The target is a peroxiredoxin from Bacteroidota.

Target sequence: MAKLTIGLSSGSIDKLTGAGVMMTGAAADDYEIEVYVLLTAARAFIKGNETLTDSVVEYPAHREYMIDKLNELNTPSWYEFFEQAKEFTDVKIYICSLAGKLWGGEKKEDFVDIVDGLCGIGQYLDAANEADLHINI

Starting nanobody binder, numbered sequentially along the chain: EVQLLESGGGEVQPGGSLRLSCAASGFTFGTKAMSWYRQAPGKQREWVSVILWDGMTKYAESVKGRFTISRDNAKNTLYLQMSSLRAEDTAVYYCAKGGYRGGEREVYWGQGTLVTVKP

Backbone model:
């Protein structure tokens, strides 16, 4: 089984939605997936923050347009994409410890229910070296 | 509250066909993955098939080519078209929605509908 490792560097909904699309596509091709949530991305994974729509990276003046359009298209939220990927294949989601602490998360219980654990940067680098495909987004 | 109501079960002869339905409520159906499971007498519940929001599907090897999962998002309904039924397909069939609690997978179940394939 092929392995995809994703480094998430942004917690903005445009980036997280893009990651979700990649994950569900890879799940359909029988990838195992490991997701490493880095620094600023960890904000979105704090329990309760998975519903925030306050940030996009590209074209910030078009935030409301993008949200309205995704809703019109019946697109899953980024959290729903991640959830579905976990139901379709083996997906593990890890929060980098420094990243978690930046946003007030210190224990697994501080994060959304799809998080599998915390990690140090060494674990991410090892996973990236061993992956068949590595993407940072 | 998540509610899942299966229907369409019954008795069939080997080689026959049935279509199961699952009416879903209490959540946004069109953006969730949906699954079928089954439980034969005295056996553990086993996964049968999954369908993503966009219609991508996977099947257990034992049913691949014989069963077709589908969804109608406008009607909040999940289907399982079963054909070429065999005695080993006799089971209670459950509609299911996945979820997570505290990092652990948690599955929401319907009440089930019985399919009996005569020997």

Every structure and outcome here is a computed prediction, with nothing measured in a lab.

## Design 1

Q: Binder A33 contacts target Q84 and E87, T57 grazes target F88, and the G102 backbone hydrogen-bonds to target D113. Would A33→Y + T57→M + G102→N loosen the binder's grip?

A: No, the predicted grip stays about the same, so the starting binder remains the reference for comparison. Y33 adds packing on target F88 and a hydrogen bond to E87, while binder W53 loses its contacts with target Q84. Gains and losses may cancel.

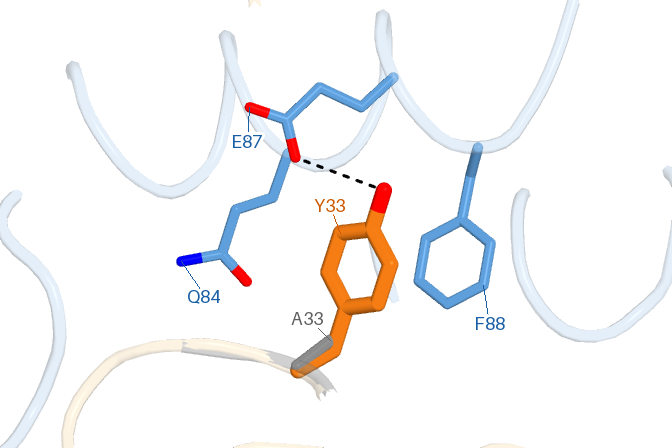
A33→Y near target Q84, E87 and F88, with the old binder laid onto the new pose (old side chain gray, new orange, target blue). In every panel, a dashed line is a polar contact in that particular model; the description keeps to bonds found in a majority of the models.

## Design 2

Q: Binder A33 rests against target Q84 and E87. True or false: A33→N would boost affinity.

A: False; predicted affinity goes down, and no reliable pose emerges. Since tyrosine is tolerated in design 1, the cost may come from confining a polar amide more than from size.

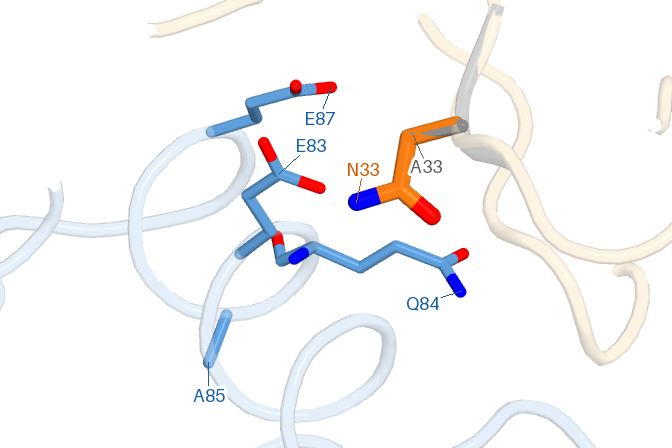
A33→N laid onto the earlier pose, near target E83, Q84, A85 and E87.

## Design 3

Q: Binder Y100, in CDR3, lies against target E83, K86, D113 and I114. So if I introduce Y100→W, does binding go down?

A: No, predicted binding goes up, and this becomes the reference. W100 touches the same residues, and new backbone hydrogen bonds join binder G98 to target E87 and binder G102 to target K108. The larger ring probably covers this patch more fully and settles the loop.

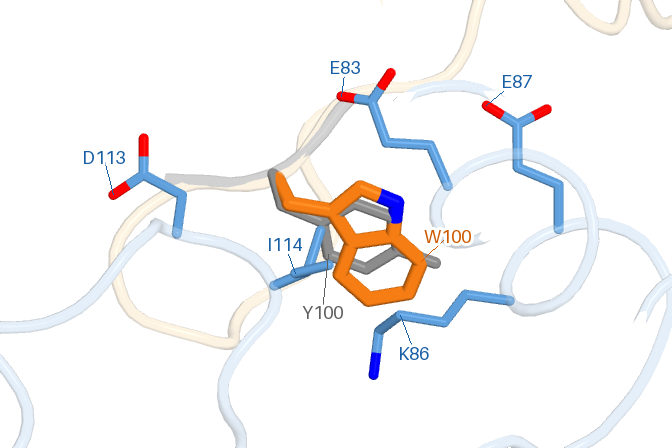
Y100→W among target E83, K86, E87, D113 and I114.

## Design 4

Q: Binder V50 touches target F88, W53 lies on target T75, P76, F81 and Q84, and W100 covers the patch around target I114. Would V50→I + W53→L + W100→Q lose grip?

A: Yes, the predicted grip loosens sharply, leaving no trustworthy pose. Removing two broad aromatic rings is a plausible cause, though the substitutions cannot be judged separately.

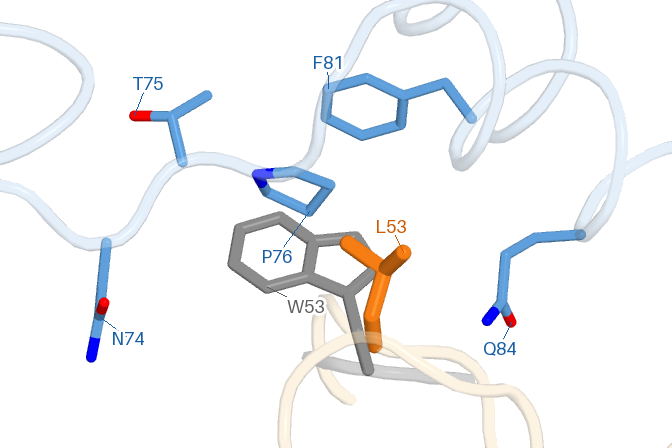
W53→L near target N74, T75, P76, F81 and Q84.

## Design 5

Q: Binder G103 pairs with target D113 through a backbone-to-backbone hydrogen bond. True or false: G103→N would raise affinity.

A: False; predicted affinity falls steeply, and the binder's placement becomes uncertain. Glycine can adopt backbone angles that strain other residues, and CDR3 may need that freedom to meet target D113.

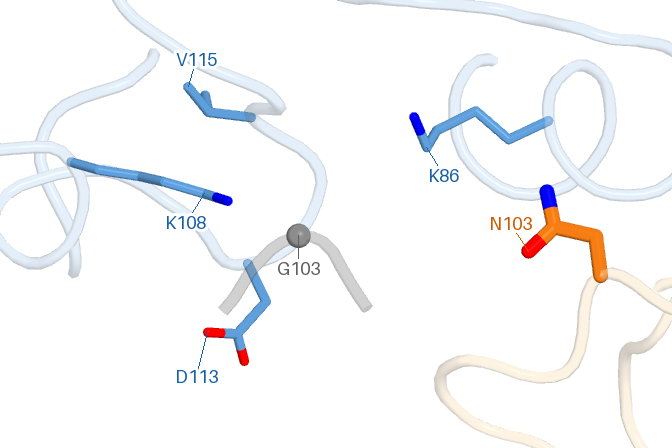
G103→N laid onto the earlier pose, near target K86, K108, D113 and V115.

## Design 6

Q: Binder W100 spans target E83, K86, D113 and I114. If I introduce W100→M, does binding go down?

A: Yes, predicted binding drops a long way, with no dependable pose to inspect. Methionine is hydrophobic but slim and flexible. With tryptophan also ahead of tyrosine, this patch seems to favor a broad, rigid ring.

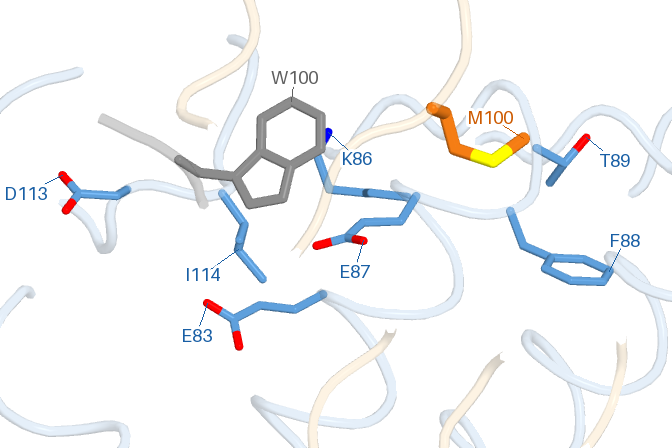
W100→M laid onto the earlier pose, near target E83, K86, E87, D113 and I114.

## Design 7

Q: Binder K32 forms a salt bridge with target E80, R101 brushes target D113, and the G102 backbone bonds to target K108 and D113. Would K32→N + R101→E + G102→Y lose grip?

A: Yes, the modelled grip is far looser, and the pose is unresolved. Removing two positive charges and adding a negative one probably suits this acidic surface poorly, although the bulky tyrosine could also contribute.

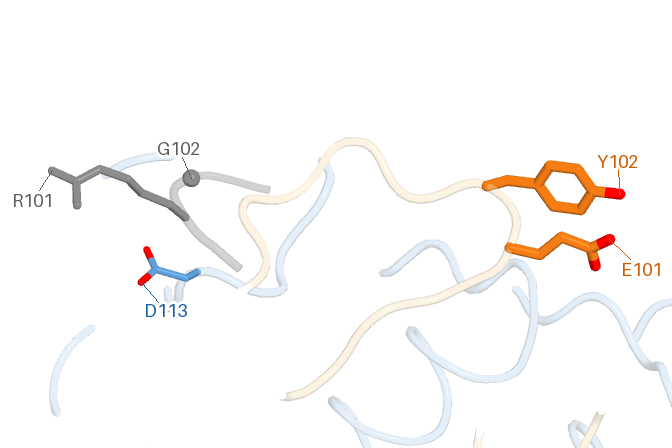
R101→E + G102→Y laid onto the earlier pose, near target D113.

## Design 8

Q: Binder K32, in CDR1, lies along target E80 and pairs with its charge. True or false: K32→D would boost affinity.

A: False; predicted affinity plunges, and no clear pose remains. Aspartate is short and negative, so it likely turns the attraction to target E80 into repulsion. This time the loss traces to position 32 alone.

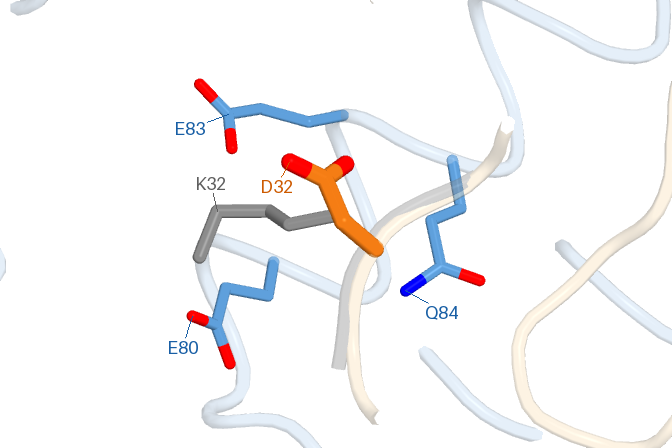
K32→D near target E80, E83 and Q84.

## Design 9

Q: Binder L52, in CDR2, sits against target Q84 and F88. So if I introduce L52→S, does binding go down?

A: No, it is predicted to rise, and the reference now carries S52 with W100. Serine keeps both partners, while a few contacts elsewhere disappear, including the packing of binder W53 on target Q84. The contacts do not explain the gain, though a smaller side chain might ease crowding.

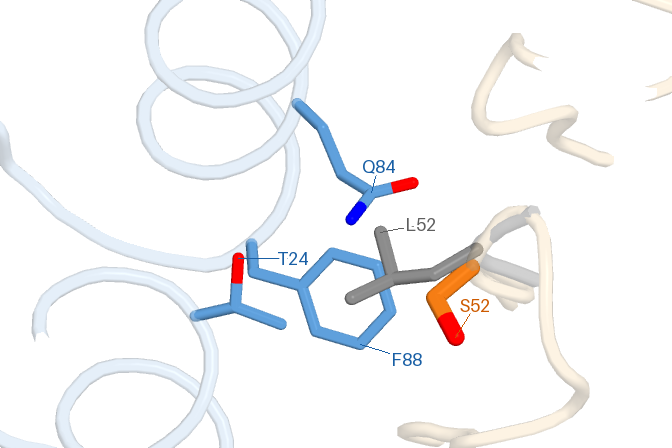
L52→S near target T24, Q84 and F88.

## Design 10

Q: Binder R105, in CDR3, makes a salt bridge with target E87. If the R105→N variant were made, would it lose grip?

A: Yes, its predicted grip weakens greatly. N105 has no lasting contact, and binder W100, G102 and G103 all lose their links to target D113. The long, charged arginine may therefore hold the surrounding loop in position.

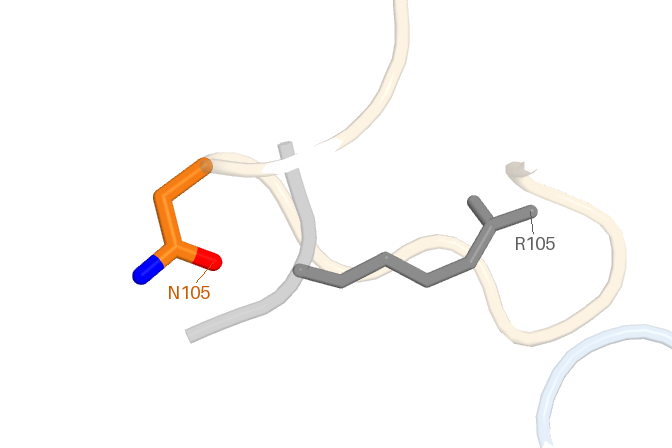
R105→N, with the old binder laid onto the new pose.

## Design 11

Q: The backbone of binder G102 hydrogen-bonds to target D113. True or false: G102→A would raise affinity.

A: False; predicted affinity stays about level, and the reference keeps glycine. A102 retains that bond and adds one to target K108, while binder G98 regains its bond to target E87. These are backbone contacts, so an added methyl group may matter little.

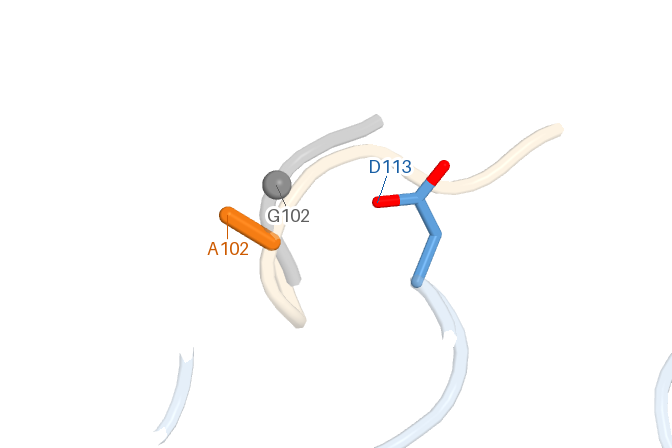
G102→A beside target D113.

## Design 12

Q: Binder T31 touches target P76 and hydrogen-bonds to E80, W53 covers target T75, P76 and F81, and G99 skims target E87. If I introduce T31→L + W53→L + G99→Q, does binding go down?

A: Yes, predicted binding drops heavily. L31 loses the hydrogen bond, L53 no longer reaches target T75 or F81, and binder K32 shifts its salt bridge from target E80 to E83. Both leucines may disturb this region, but neither is tested alone.

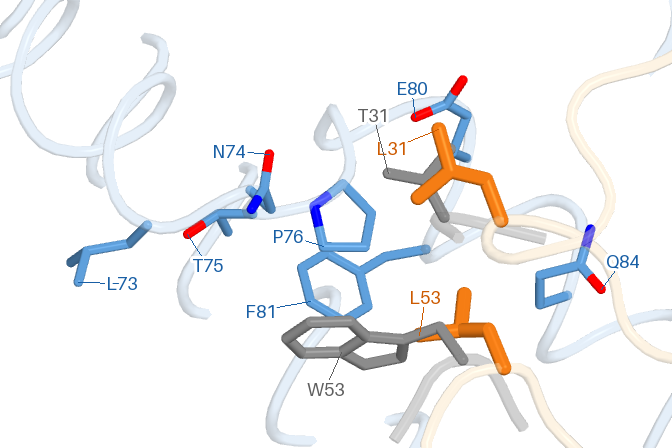
T31→L + W53→L near target T75, P76, E80, F81 and Q84.

## Design 13

Q: Binder S52 meets target Q84 and F88, G102 bonds to target D113, and binder E106 has no regular partner. Would S52→T + G102→D + E106→R loosen the grip?

A: Yes, the predicted grip loosens. T52 keeps the same neighbors and R106 stays unengaged. D102 gains a salt bridge with target K47 but puts its negative charge near target D113. That repulsion may outweigh the gain, although the other substitutions could share the blame.

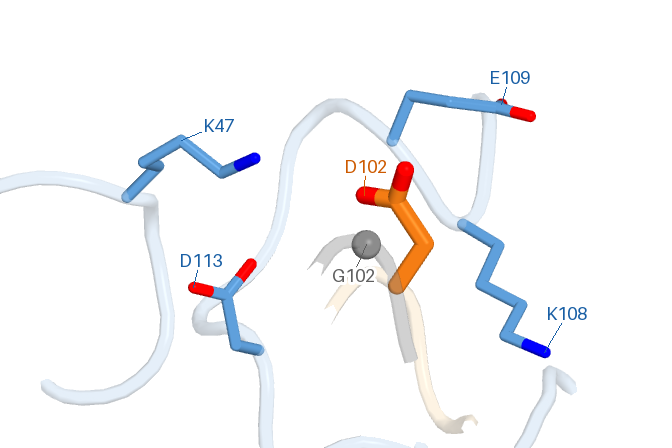
G102→D near target K47, K108, E109 and D113.

## Design 14

Q: Binder V50, in CDR2, presses against target F88. True or false: V50→A would boost affinity.

A: False; computed affinity goes down. A50 still touches target F88, now joined by binder A33, while binder S52 loses target Q84. Alanine probably covers the aromatic ring less well than branched valine does.

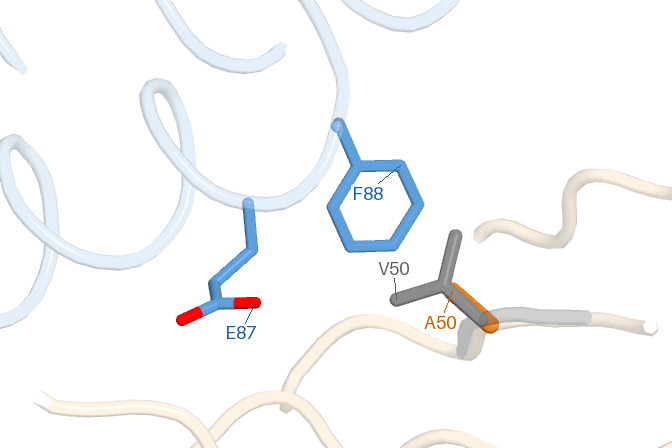
V50→A near target E87 and F88.

## Design 15

Q: Binder G103 shares a backbone hydrogen bond with target D113. So if I introduce G103→T, does binding go down?

A: Yes, it is predicted to drop. Binder T103 and G102 lose target D113, and R105 loses its salt bridge, while binder R101 finds target K86, E87 and F88. The loop appears to rearrange, which together with design 5 suggests that it needs glycine here.

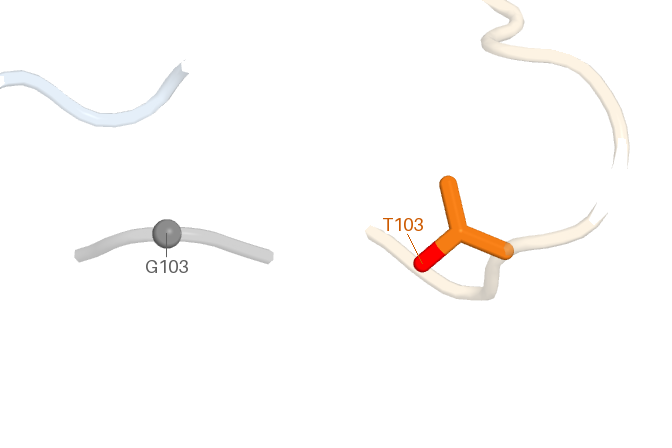
G103→T, with the old binder laid onto the new pose.

## Design 16

Q: Binder T31, in CDR1, rests on target P76 and hydrogen-bonds to target E80. Would a T31→Q variant lose grip?

A: Yes, its modelled grip loosens. Q31 still touches target P76 but bonds to N74 instead of E80. The short threonine is probably better placed to offer a hydrogen bond to that charged partner.

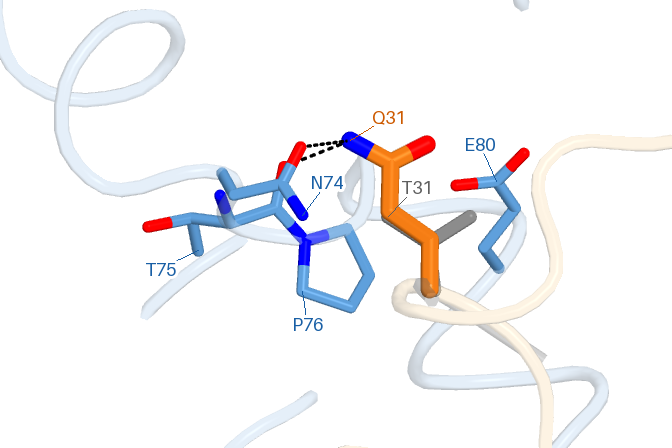
T31→Q near target N74, T75, P76 and E80.

## Design 17

Q: Binder R101, in CDR3, makes only glancing contact with target D113. True or false: R101→K would raise affinity.

A: False; predicted affinity holds roughly steady, and the reference keeps arginine. K101 touches target D113 just as lightly. Exchanging one positive side chain for another likely changes little at so peripheral a position.

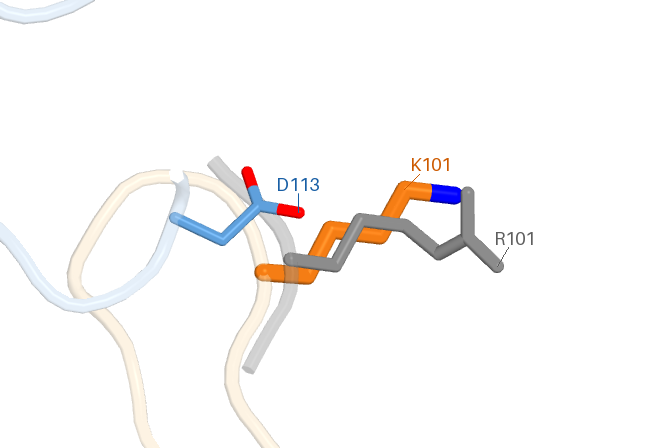
R101→K beside target D113.

## Design 18

Q: Binder M56 leans on target T24, while binder G98 and G99 just graze target E87. If I introduce M56→I + G98→S + G99→T, does binding go down?

A: No, predicted binding goes up, making this the reference. Binder S98 and the unchanged S35 now both hydrogen-bond to target E87. I56 only brushes target T24, A28 and F88, and T99 grazes target E83. The new bonds may explain the gain, but no substitution is isolated.

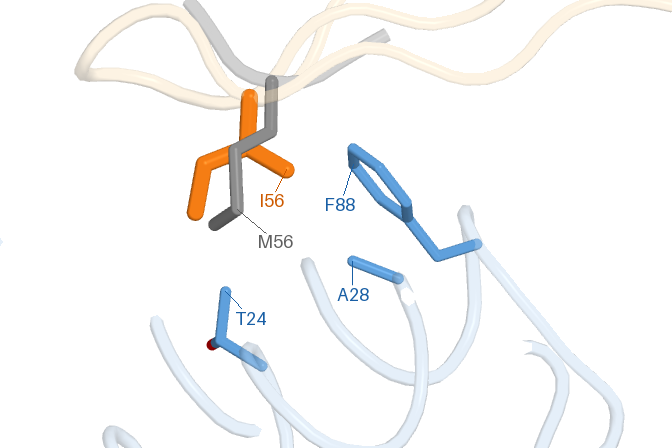
M56→I near target T24, A28 and F88.

## The resulting binder

Design 18 is the best overall. It carries L52→S + M56→I + G98→S + G99→T + Y100→W and is predicted to bind far better than the start, with a confidently modelled interface.

Final sequence: EVQLLESGGGEVQPGGSLRLSCAASGFTFGTKAMSWYRQAPGKQREWVSVISWDGITKYAESVKGRFTISRDNAKNTLYLQMSSLRAEDTAVYYCAKSTWRGGEREVYWGQGTLVTVKP

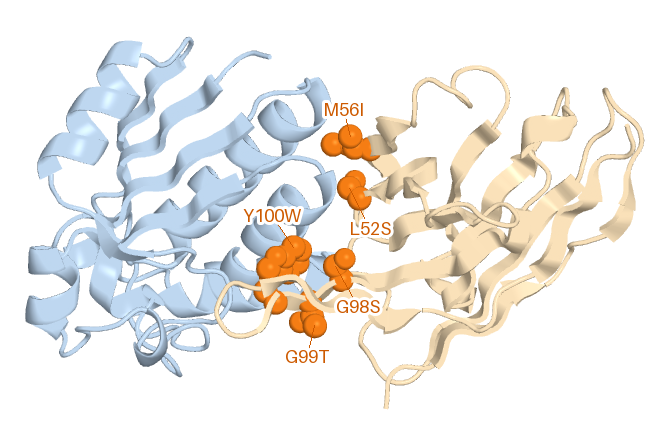
The whole final complex, with the target pale blue, the binder pale orange and the side chains that differ from the start as orange spheres.

## What this target wants

The predictions favor a binder that combines aromatic packing with partners for the target's acidic residues. Tryptophan is the best residue tried at binder position 100, against target E83, K86, D113 and I114. Binder W53 covers target T75, P76 and F81 and looks worth keeping, though it is only replaced in combinations. Around target F88, the binder does better with valine than alanine at 50, and with serine than leucine at 52.

They also favor long, positive side chains at binder 32 and 105, facing target E80 and E87. Binder K58 pairs similarly with target D30 but is untested. Short hydroxyl side chains complete the pattern, with binder T31 bonding to target E80, and binder S35 and S98 to target E87. Glycine at binder 103 appears to let the backbone meet target D113, while lysine at 101 and alanine at 102 are tolerated.

In the binder, the predictions argue against reversing the charge at 32, removing it at 105, giving up the ring at 100, adding a side chain at 103, or placing glutamine at 31 or asparagine at 33. With less certainty, they also discourage acidic side chains near target D113.